The site considered here poses a problem of mixed chemistry. Nonpolar methionine, valine, alanine and proline side chains lie among lysines and aspartates, on a surface of helices and loops. A binder has to cover the nonpolar parts while accommodating the charges and backbone groups beside them.

The target is an XRE family transcriptional regulator from the Parcubacteria group, possibly just one domain of it, and the binder is a nanobody. All structures and binding effects described here come from a prediction model, not from the laboratory.

Target sequence: MGRMIILHRTILQYLIECTQGVKYEFMTDISAKFGKKVKEIRLKKQMSQADLAKVLGVHSTYISGIERGVRNMALKNIERLAKALAVPIEDLIK

Starting nanobody: DVQLVESGGGVVQPGGSLRLSCVASGYTSSILSMGWYRQAPGKEREKVAHIYANGVTIYADSAKGRFTISRDESKNTVYLQMNSLRPEDTAAYYCRADTTSRPGGYWGQGTLVTVSS

Folding the sequences together gives this model.
């Protein structure tokens, strides 16, 4: 499966499964993995949470929540996040 | 490909100023941010300042209040104005461009800054 196909299926699966209680637990695992990847890339780029928040135009608590996996990011904002971290969007899903 | 050429390094006394320039050429439309890292002998390369396509600037704590990053109208040249220089600012300064077209981005060859008392 190509990287673009995997990304699209993961995002689609995330959206579909948010409507069910059992799958909420599964979505929490995906959010945790995403948040961990965001943090790893941010630190590699030597950015603070406040720095990333400034580039994105959001409050630093939004970044903190994303990284801890307790806040979901809307689909439209994933591309903006990749640009703010200056990485290909594919790097966010590994 | 993107090519980056730095200039403006030199030797300066403590309290002095220098202005670094970095000119990007080639496939510059792929650039998401440009900025400066520095590396002193025996130390890891550290971020100094970056400017993003949307105009946002980010500074390391060591640079805040003393250094200013800016860019020209074309957005292909960035500058680092370094004021109130101190001996600990002595390092090779490298221009970096983050792009969507190459993992790891692009680096310049570096320009040496020496601050000596």
């Amino acid at each position: 499966m190509g990287r673009m196909i995997i990304l699209h299926r993961t995002i689609l699966q995330y959206l579909i499964e948010c409507t069910q209680g059992v799958k909420y637990e599964f979505m929490t695992d995906i959010s945790a993995k995403f948040g961990k990847k965001v943090k790893e890339i941010r630190l590699k780029k030597q950015m603070s949470q406040a720095d990333l928040a400034k580039v994105l135009g959001v409050h630093s608590t939004y970044i903190s929540g994303i990284e801890r996996g307790v806040r979901n990011m809307a689909l439209k904002n994933i591309e903006r996040l990749a640009k703010a971290l200056a990485v290909p969007i594919e790097d966010l899903i590994k | 490909d993107v090519q980056l050429v730095e200039s403006g390094g030199g030797v300066v006394q403590p309290g002095g100023s220098l202005r670094l320039s970095c000119v990007a050429s080639g496939y510059t439309s792929s650039i998401l941010s440009m900025g400066w890292y520095r590396q002193a002998p025996g130390k890891e390369r550290e971020k100094v300042a970056h400017i993003y396509a949307n105009g946002v600037t980010i500074y390391a704590d060591s640079a805040k209040g003393r250094f200013t990053i800016s860019r020209d109208e074309s957005k292909n040249t960035v500058y680092l104005q370094m004021n109130s220089l101190r001996p600990e600012d002595t390092a090779a300064y490298y221009c970096r461009a983050d792009t969507t077209s190459r993992p790891g981005g692009y680096w310049g060859q570096g320009t040496l800054v020496t601050v000596s008392s």

Numbering runs sequentially along each chain, without an antibody scheme. At the outset, the binder's CDR2 loop lies against the target's Asp51, Lys54 and Val55. CDR1 meets target Lys83 and Ala86, CDR3 meets target Lys45 and Ala86, and the framework hydrogen bonds to target Lys45 and Gln46. Each variant is built on, and compared with, the current lead, initially this starting design.

## Variant 1: V56G

Under V56G, the predicted interface with the target becomes much weaker. In CDR2, the binder's Val56 rests against target Lys54 and Val55, and with glycine the model finds no reliable pose. Glycine removes the nonpolar side chain and frees the backbone, either of which could unsettle the loop.

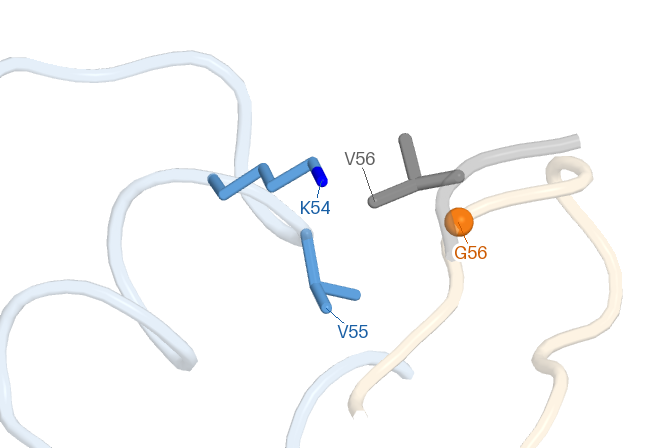
V56G beside target Lys54 and Val55, with the old side chain gray, the new one orange and target residues blue. These views use one predicted model apiece and draw its polar contacts as dashes; the description keeps to bonds found in a majority of the models.

## Variant 2: L32I+Y52F

Once L32I+Y52F is made, the modelled interaction is strengthened, and this variant becomes the current lead. Both binder positions keep their partners: residue 32 in CDR1 touches target Lys83 and Ala86, and residue 52 in CDR2 touches target Val55. Elsewhere, binder Ile58 trades target Lys54 and Val55 for Met47, and binder Pro103 reaches target Pro88. Better nonpolar packing may explain the gain, but neither replacement can be credited alone.

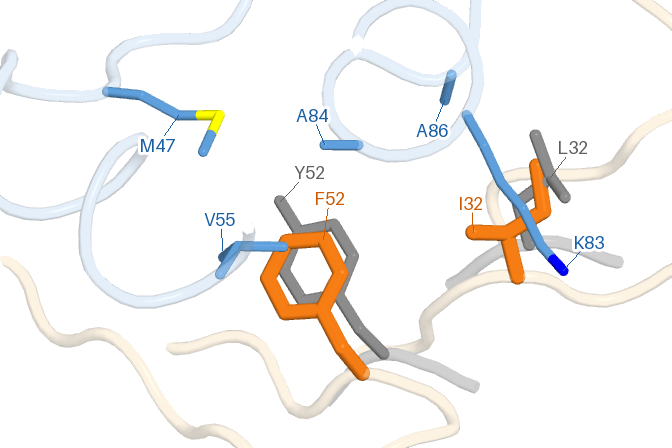
Y52F and L32I with target Met47, Val55, Lys83, Ala84 and Ala86.

## Variant 3: N54I+D98R

From what the model says, N54I+D98R likely diminishes binding severely, leaving no dependable pose. In the lead, binder Asn54 hydrogen bonds to the backbone of target Val55, which an isoleucine side chain cannot do. Binder Asp98, in CDR3, touches target Ala86 and forms a salt bridge with target Lys45, a charge that arginine would repel. Either change could be responsible.

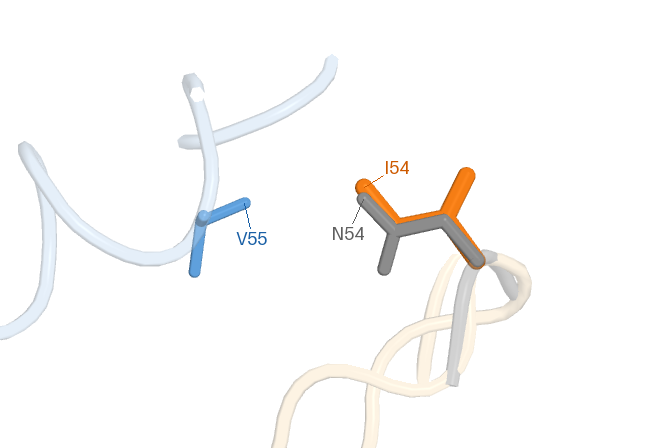
N54I near target Val55, with the variant laid onto the earlier design's pose.

## Variant 4: I58V+P103A

The computed verdict on I58V+P103A is greatly reduced binding. Binder Ile58 lies against target Met47 and Asp51, and Pro103 in CDR3 against target Pro88. Both replacements trim nonpolar surface, and alanine also lacks proline's backbone restraint. The model cannot place this variant with confidence, and the two effects are not separable here.

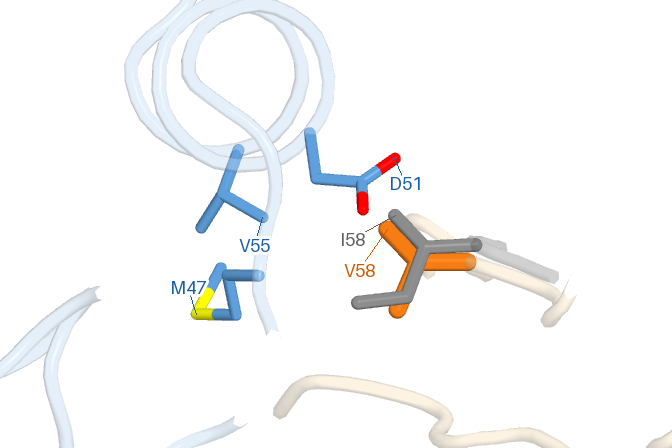
I58V with target Met47, Asp51 and Val55.

## Variant 5: T99M+T100V

In terms of predicted binding, T99M+T100V makes the binder superior to the current lead, which it replaces. Neither CDR3 threonine holds a steady contact. Now Met99 grazes target Ala86, while Val100 settles against target Lys83 and Ala86. Valine is about the size of threonine but has a methyl for the hydroxyl, which plausibly suits alanine and the hydrocarbon stem of lysine. The gain, however, belongs to the pair.

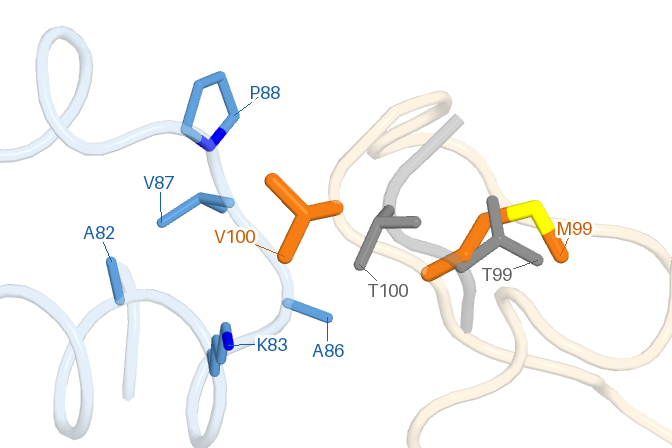
T100V and T99M with target Ala82, Lys83, Ala86, Val87 and Pro88.

## Variant 6: I58V+M99I

Modelled binding strength for I58V+M99I seems far lower than for the current lead. Valine at binder position 58 keeps target Asp51 but loses Met47. Ile99 brushes target Ala86 much as methionine does, although the neighboring binder Val100 loses its own contact with that alanine. Nonpolar contact thus thins in both CDR2 and CDR3.

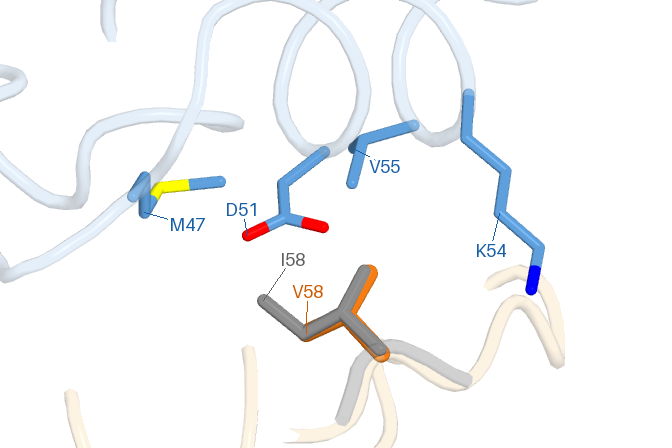
I58V with target Met47, Asp51, Lys54 and Val55.

## Variant 7: T57E+I58H

Under T57E+I58H, the interface is expected to become far weaker, and no convincing pose emerges. Binder Thr57 hydrogen bonds to target Lys54 through its backbone, so a new side chain need not break that bond. Histidine, though, puts a polar ring where Ile58 meets target Met47 and Asp51. That mismatch is a reasonable suspect, without clearing the glutamate.

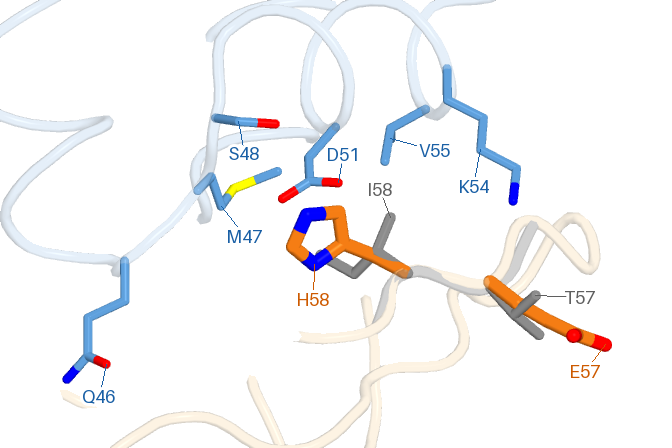
I58H and T57E laid onto the earlier design's pose, near target Gln46, Met47, Asp51, Lys54 and Val55.

## Variant 8: D98G

Once D98G is made, the predicted interaction is badly undermined, and the pose becomes uncertain. In the current lead, binder Asp98 touches target Ala86, though its earlier salt bridge to target Lys45 is not evident. Glycine gives up both the contact and a negative charge near that lysine, and it may also loosen CDR3.

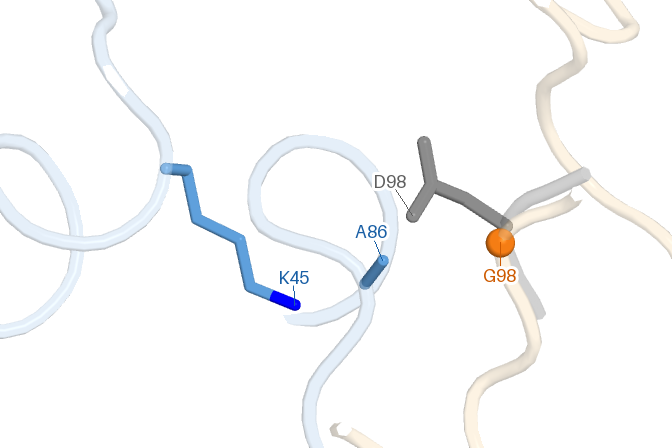
D98G with target Lys45 and Ala86.

## Variant 9: F52Y+V100S

From what the model says, F52Y+V100S likely diminishes binding. The binder's Tyr52 still touches target Val55 and adds a hydrogen bond to the backbone of target Ala84, but binder Ile58 slips from target Met47 back to Lys54 and Val55. Ser100 holds no steady contact, whereas valine meets target Lys83 and Ala86. An extra hydrogen bond apparently need not repay lost nonpolar contact.

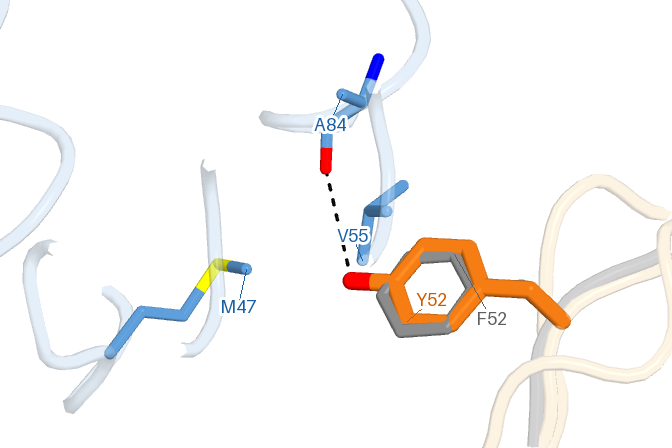
F52Y with target Met47, Val55 and Ala84.

## Variant 10: F52I+I58L

The model's verdict on F52I+I58L is sharply reduced binding, with no trustworthy pose. The binder loses the flat ring that lies on target Val55, and the side chain facing target Met47 and Asp51 branches at a different carbon. Both new residues are hydrophobic, so shape probably matters at one or both positions.

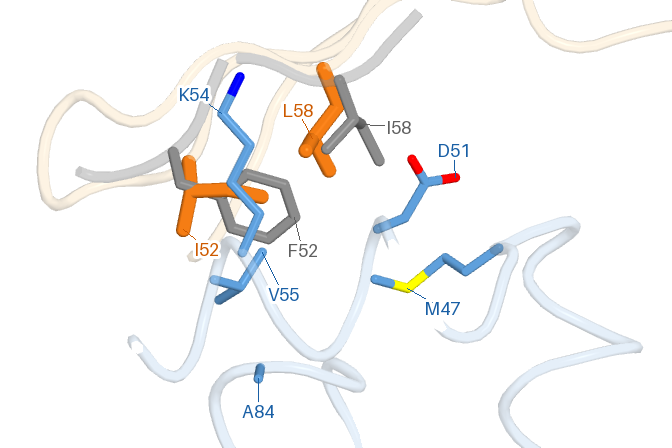
I58L and F52I with target Met47, Asp51, Lys54, Val55 and Ala84.

## Variant 11: F52G+P103T

In terms of expected binding, F52G+P103T makes the binder far inferior to the current lead. Glycine strips away binder Phe52's contact with target Val55, and threonine replaces the rigid proline ring that meets target Pro88. With two separate patches disturbed, the model settles on no clear pose.

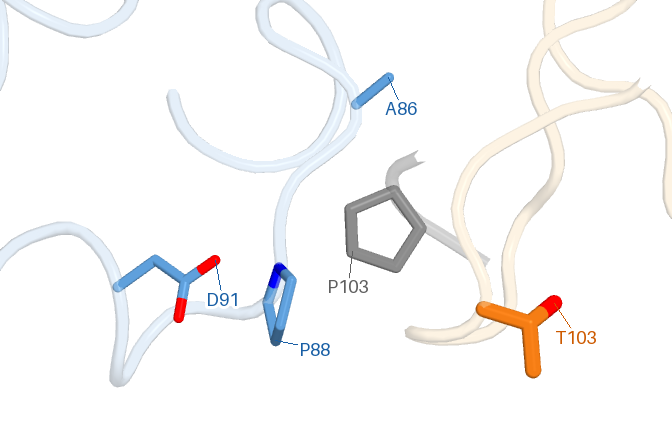
P103T laid onto the earlier design's pose, near target Ala86, Pro88 and Asp91.

## Variant 12: V100F+P103A

Computed binding strength for V100F+P103A seems much lower than for the current lead. Binder Phe100 keeps target Lys83 and reaches Glu79, Ala82 and Ile89, but leaves Ala86. Ala103 fails to keep the proline's contact with target Pro88. Touching more residues is no guarantee of a better fit: the large ring may displace CDR3, the missing proline may relax it, or both.

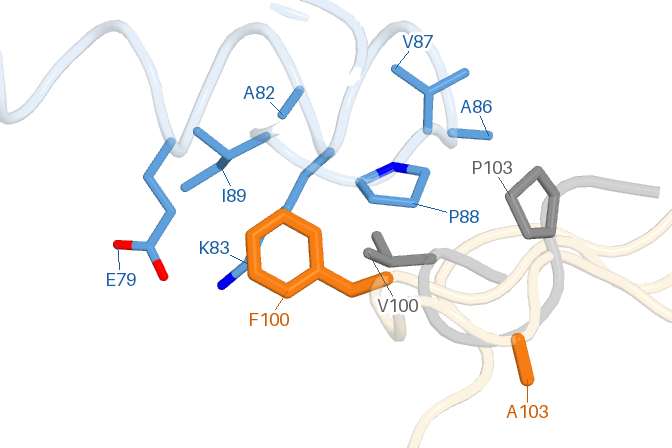
V100F and P103A with target Glu79, Ala82, Lys83, Ala86, Pro88 and Ile89.

## Variant 13: V100L

Under V100L, the predicted interface becomes neither appreciably stronger nor weaker, so the lead keeps valine. Binder Leu100 retains target Ala86 and exchanges Lys83 for Val87. One nonpolar contact appears to compensate for another, suggesting some latitude for aliphatic side chains here.

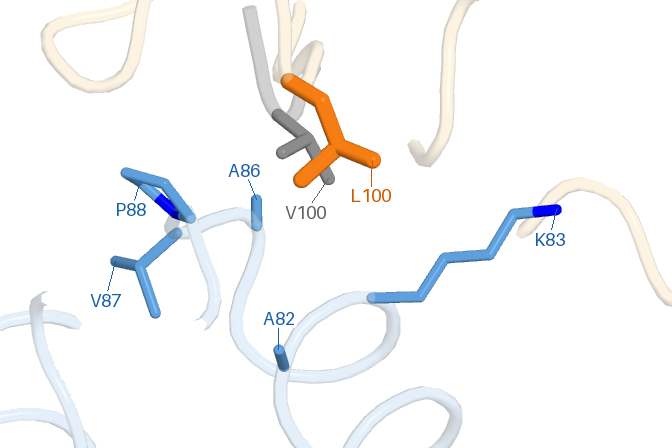
V100L with target Ala82, Lys83, Ala86, Val87 and Pro88.

## Variant 14: I32R+I58D

Once I32R+I58D is made, the modelled interaction is severely undermined, and no credible pose remains. Binder Ile32 touches target Lys83, so arginine brings like charges together. Aspartate at binder position 58 does the same beside target Asp51, while removing the hydrocarbon that meets Met47. Either repulsion could contribute.

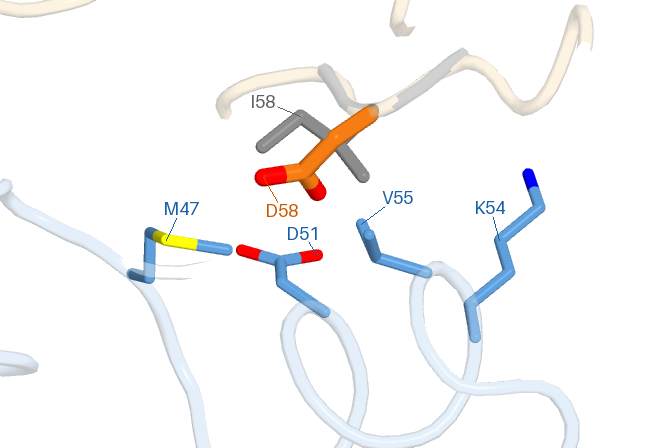
I58D laid onto the earlier design's pose, near target Met47, Asp51, Lys54 and Val55.

## Variant 15: F52W+P103Y

From what the model says, F52W+P103Y likely weakens binding. Binder Trp52 keeps target Val55, adds Met47 and hydrogen bonds to the Ala84 backbone. As with tyrosine at 52, binder Ile58 shifts from target Met47 to Lys54 and Val55. In CDR3, Tyr103 finds no steady partner in place of target Pro88, and Val100 loses target Ala86. These losses seem to outweigh whatever the larger ring at 52 offers.

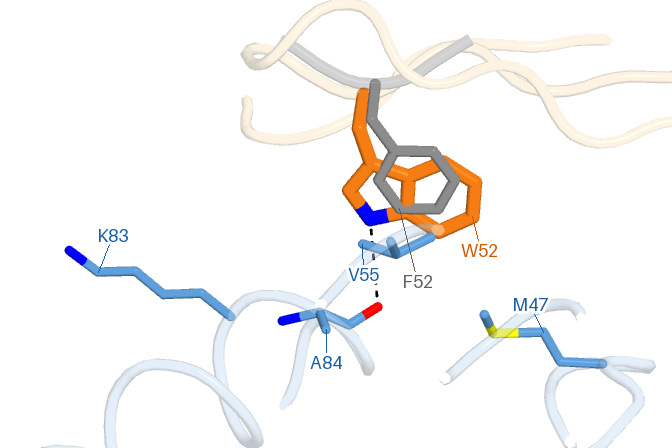
F52W with target Met47, Val55, Lys83 and Ala84.

## Variant 16: D98S

The predicted verdict on D98S is greatly reduced binding, without a reliable pose. Serine replaces the binder aspartate that touches target Ala86. Because it is less flexible than glycine yet also fares badly, loop flexibility alone is an unlikely explanation. The carboxylate near target Lys45 probably matters.

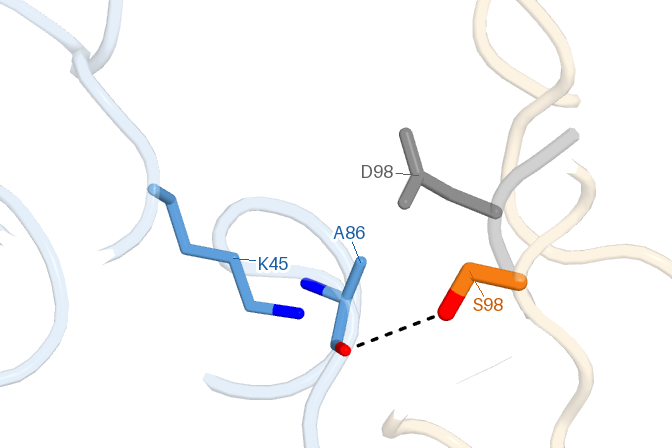
D98S with target Lys45 and Ala86.

## Variant 17: I58V

In terms of modelled binding, I58V makes the binder far inferior to the current lead. Binder Val58 still touches target Asp51 but no longer reaches Met47. This isolates a replacement previously seen only in pairs: removing a single carbon suffices for a large predicted loss. The companion replacements in variants 4 and 6 therefore cannot be judged from those results.

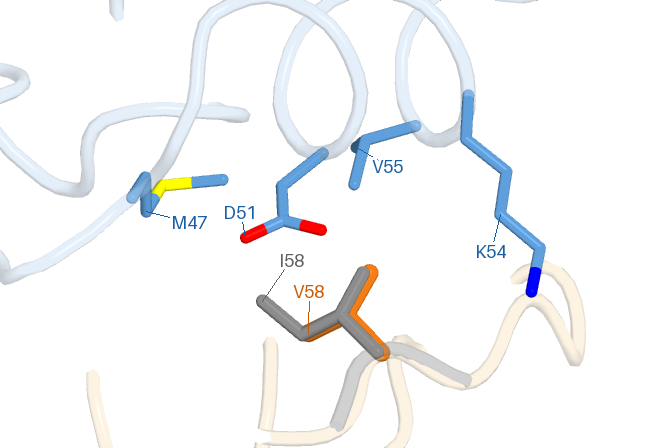
I58V alone, with target Met47, Asp51, Lys54 and Val55.

## Variant 18: I32E

Predicted binding strength for I32E seems far higher than for the current lead, and the replacement is kept. Where isoleucine touches target Lys83, binder Glu32 also reaches Ala86. Its negative charge plausibly complements the lysine, although no salt bridge is modelled. Contacts also appear elsewhere: binder Tyr37 hydrogen bonds to the backbone of target Lys45, Phe52 reaches target Met47, and Val100 reaches target Val87. The whole binder may be seated more snugly.

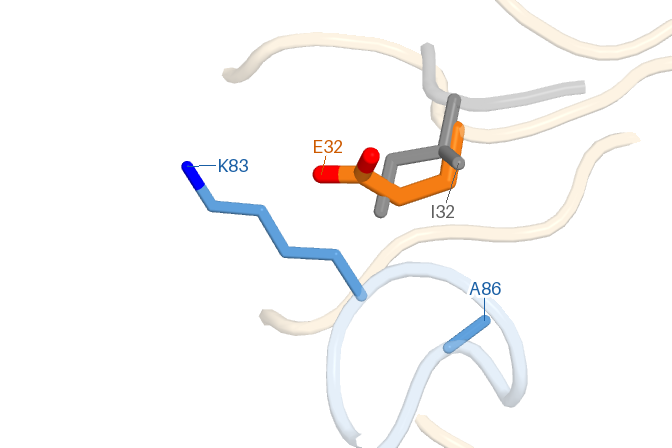
I32E with target Lys83 and Ala86.

## What the target asks of a binder

The best design overall is variant 18, which carries L32E+Y52F+T99M+T100V relative to the start. It has a confidently modelled interface and is predicted to bind far better than the starting nanobody.

Final nanobody: DVQLVESGGGVVQPGGSLRLSCVASGYTSSIESMGWYRQAPGKEREKVAHIFANGVTIYADSAKGRFTISRDESKNTVYLQMNSLRPEDTAAYYCRADMVSRPGGYWGQGTLVTVSS

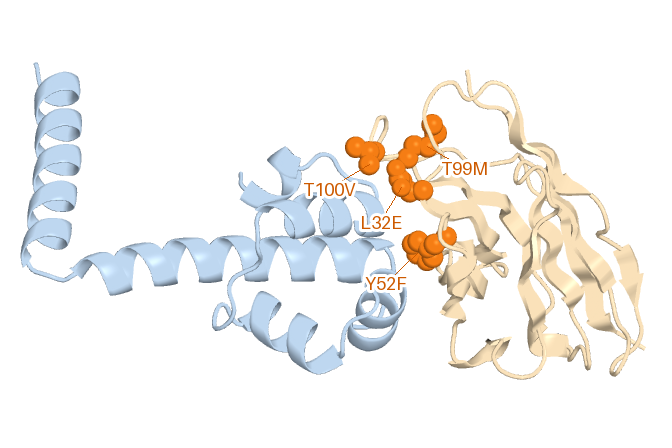
The final complex, with the target pale blue, the binder pale orange and side chains that differ from the start as orange spheres.

Around target Met47 and Val55, the predictions favor closely fitted nonpolar side chains in CDR2: Val56 and Ile58, each supported by a single replacement, and Phe52, supported only by paired ones. Along target Ala86 to Pro88, they favor valine or leucine at binder position 100, and every variant lacking Pro103 fares worse, though always with a second replacement.

Near the target's lysines, the predictions favor acidic binder residues: Glu32 beside Lys83, and Asp98, which forms its salt bridge to Lys45 in the final model. Hydrogen bonds involving backbone atoms complete the interface, from binder Tyr37, Arg45, Lys47 and Pro103 to target Lys45 and Gln46, and from binder Asn54 and Thr57 to target Val55 and Lys54, respectively.

The clearest things to avoid are shortening binder Val56 or Ile58 and removing the carboxylate at 98. More tentatively, the predictions argue against placing like charges together, and against accepting extra bulk or a new hydrogen bond at the cost of existing nonpolar contacts.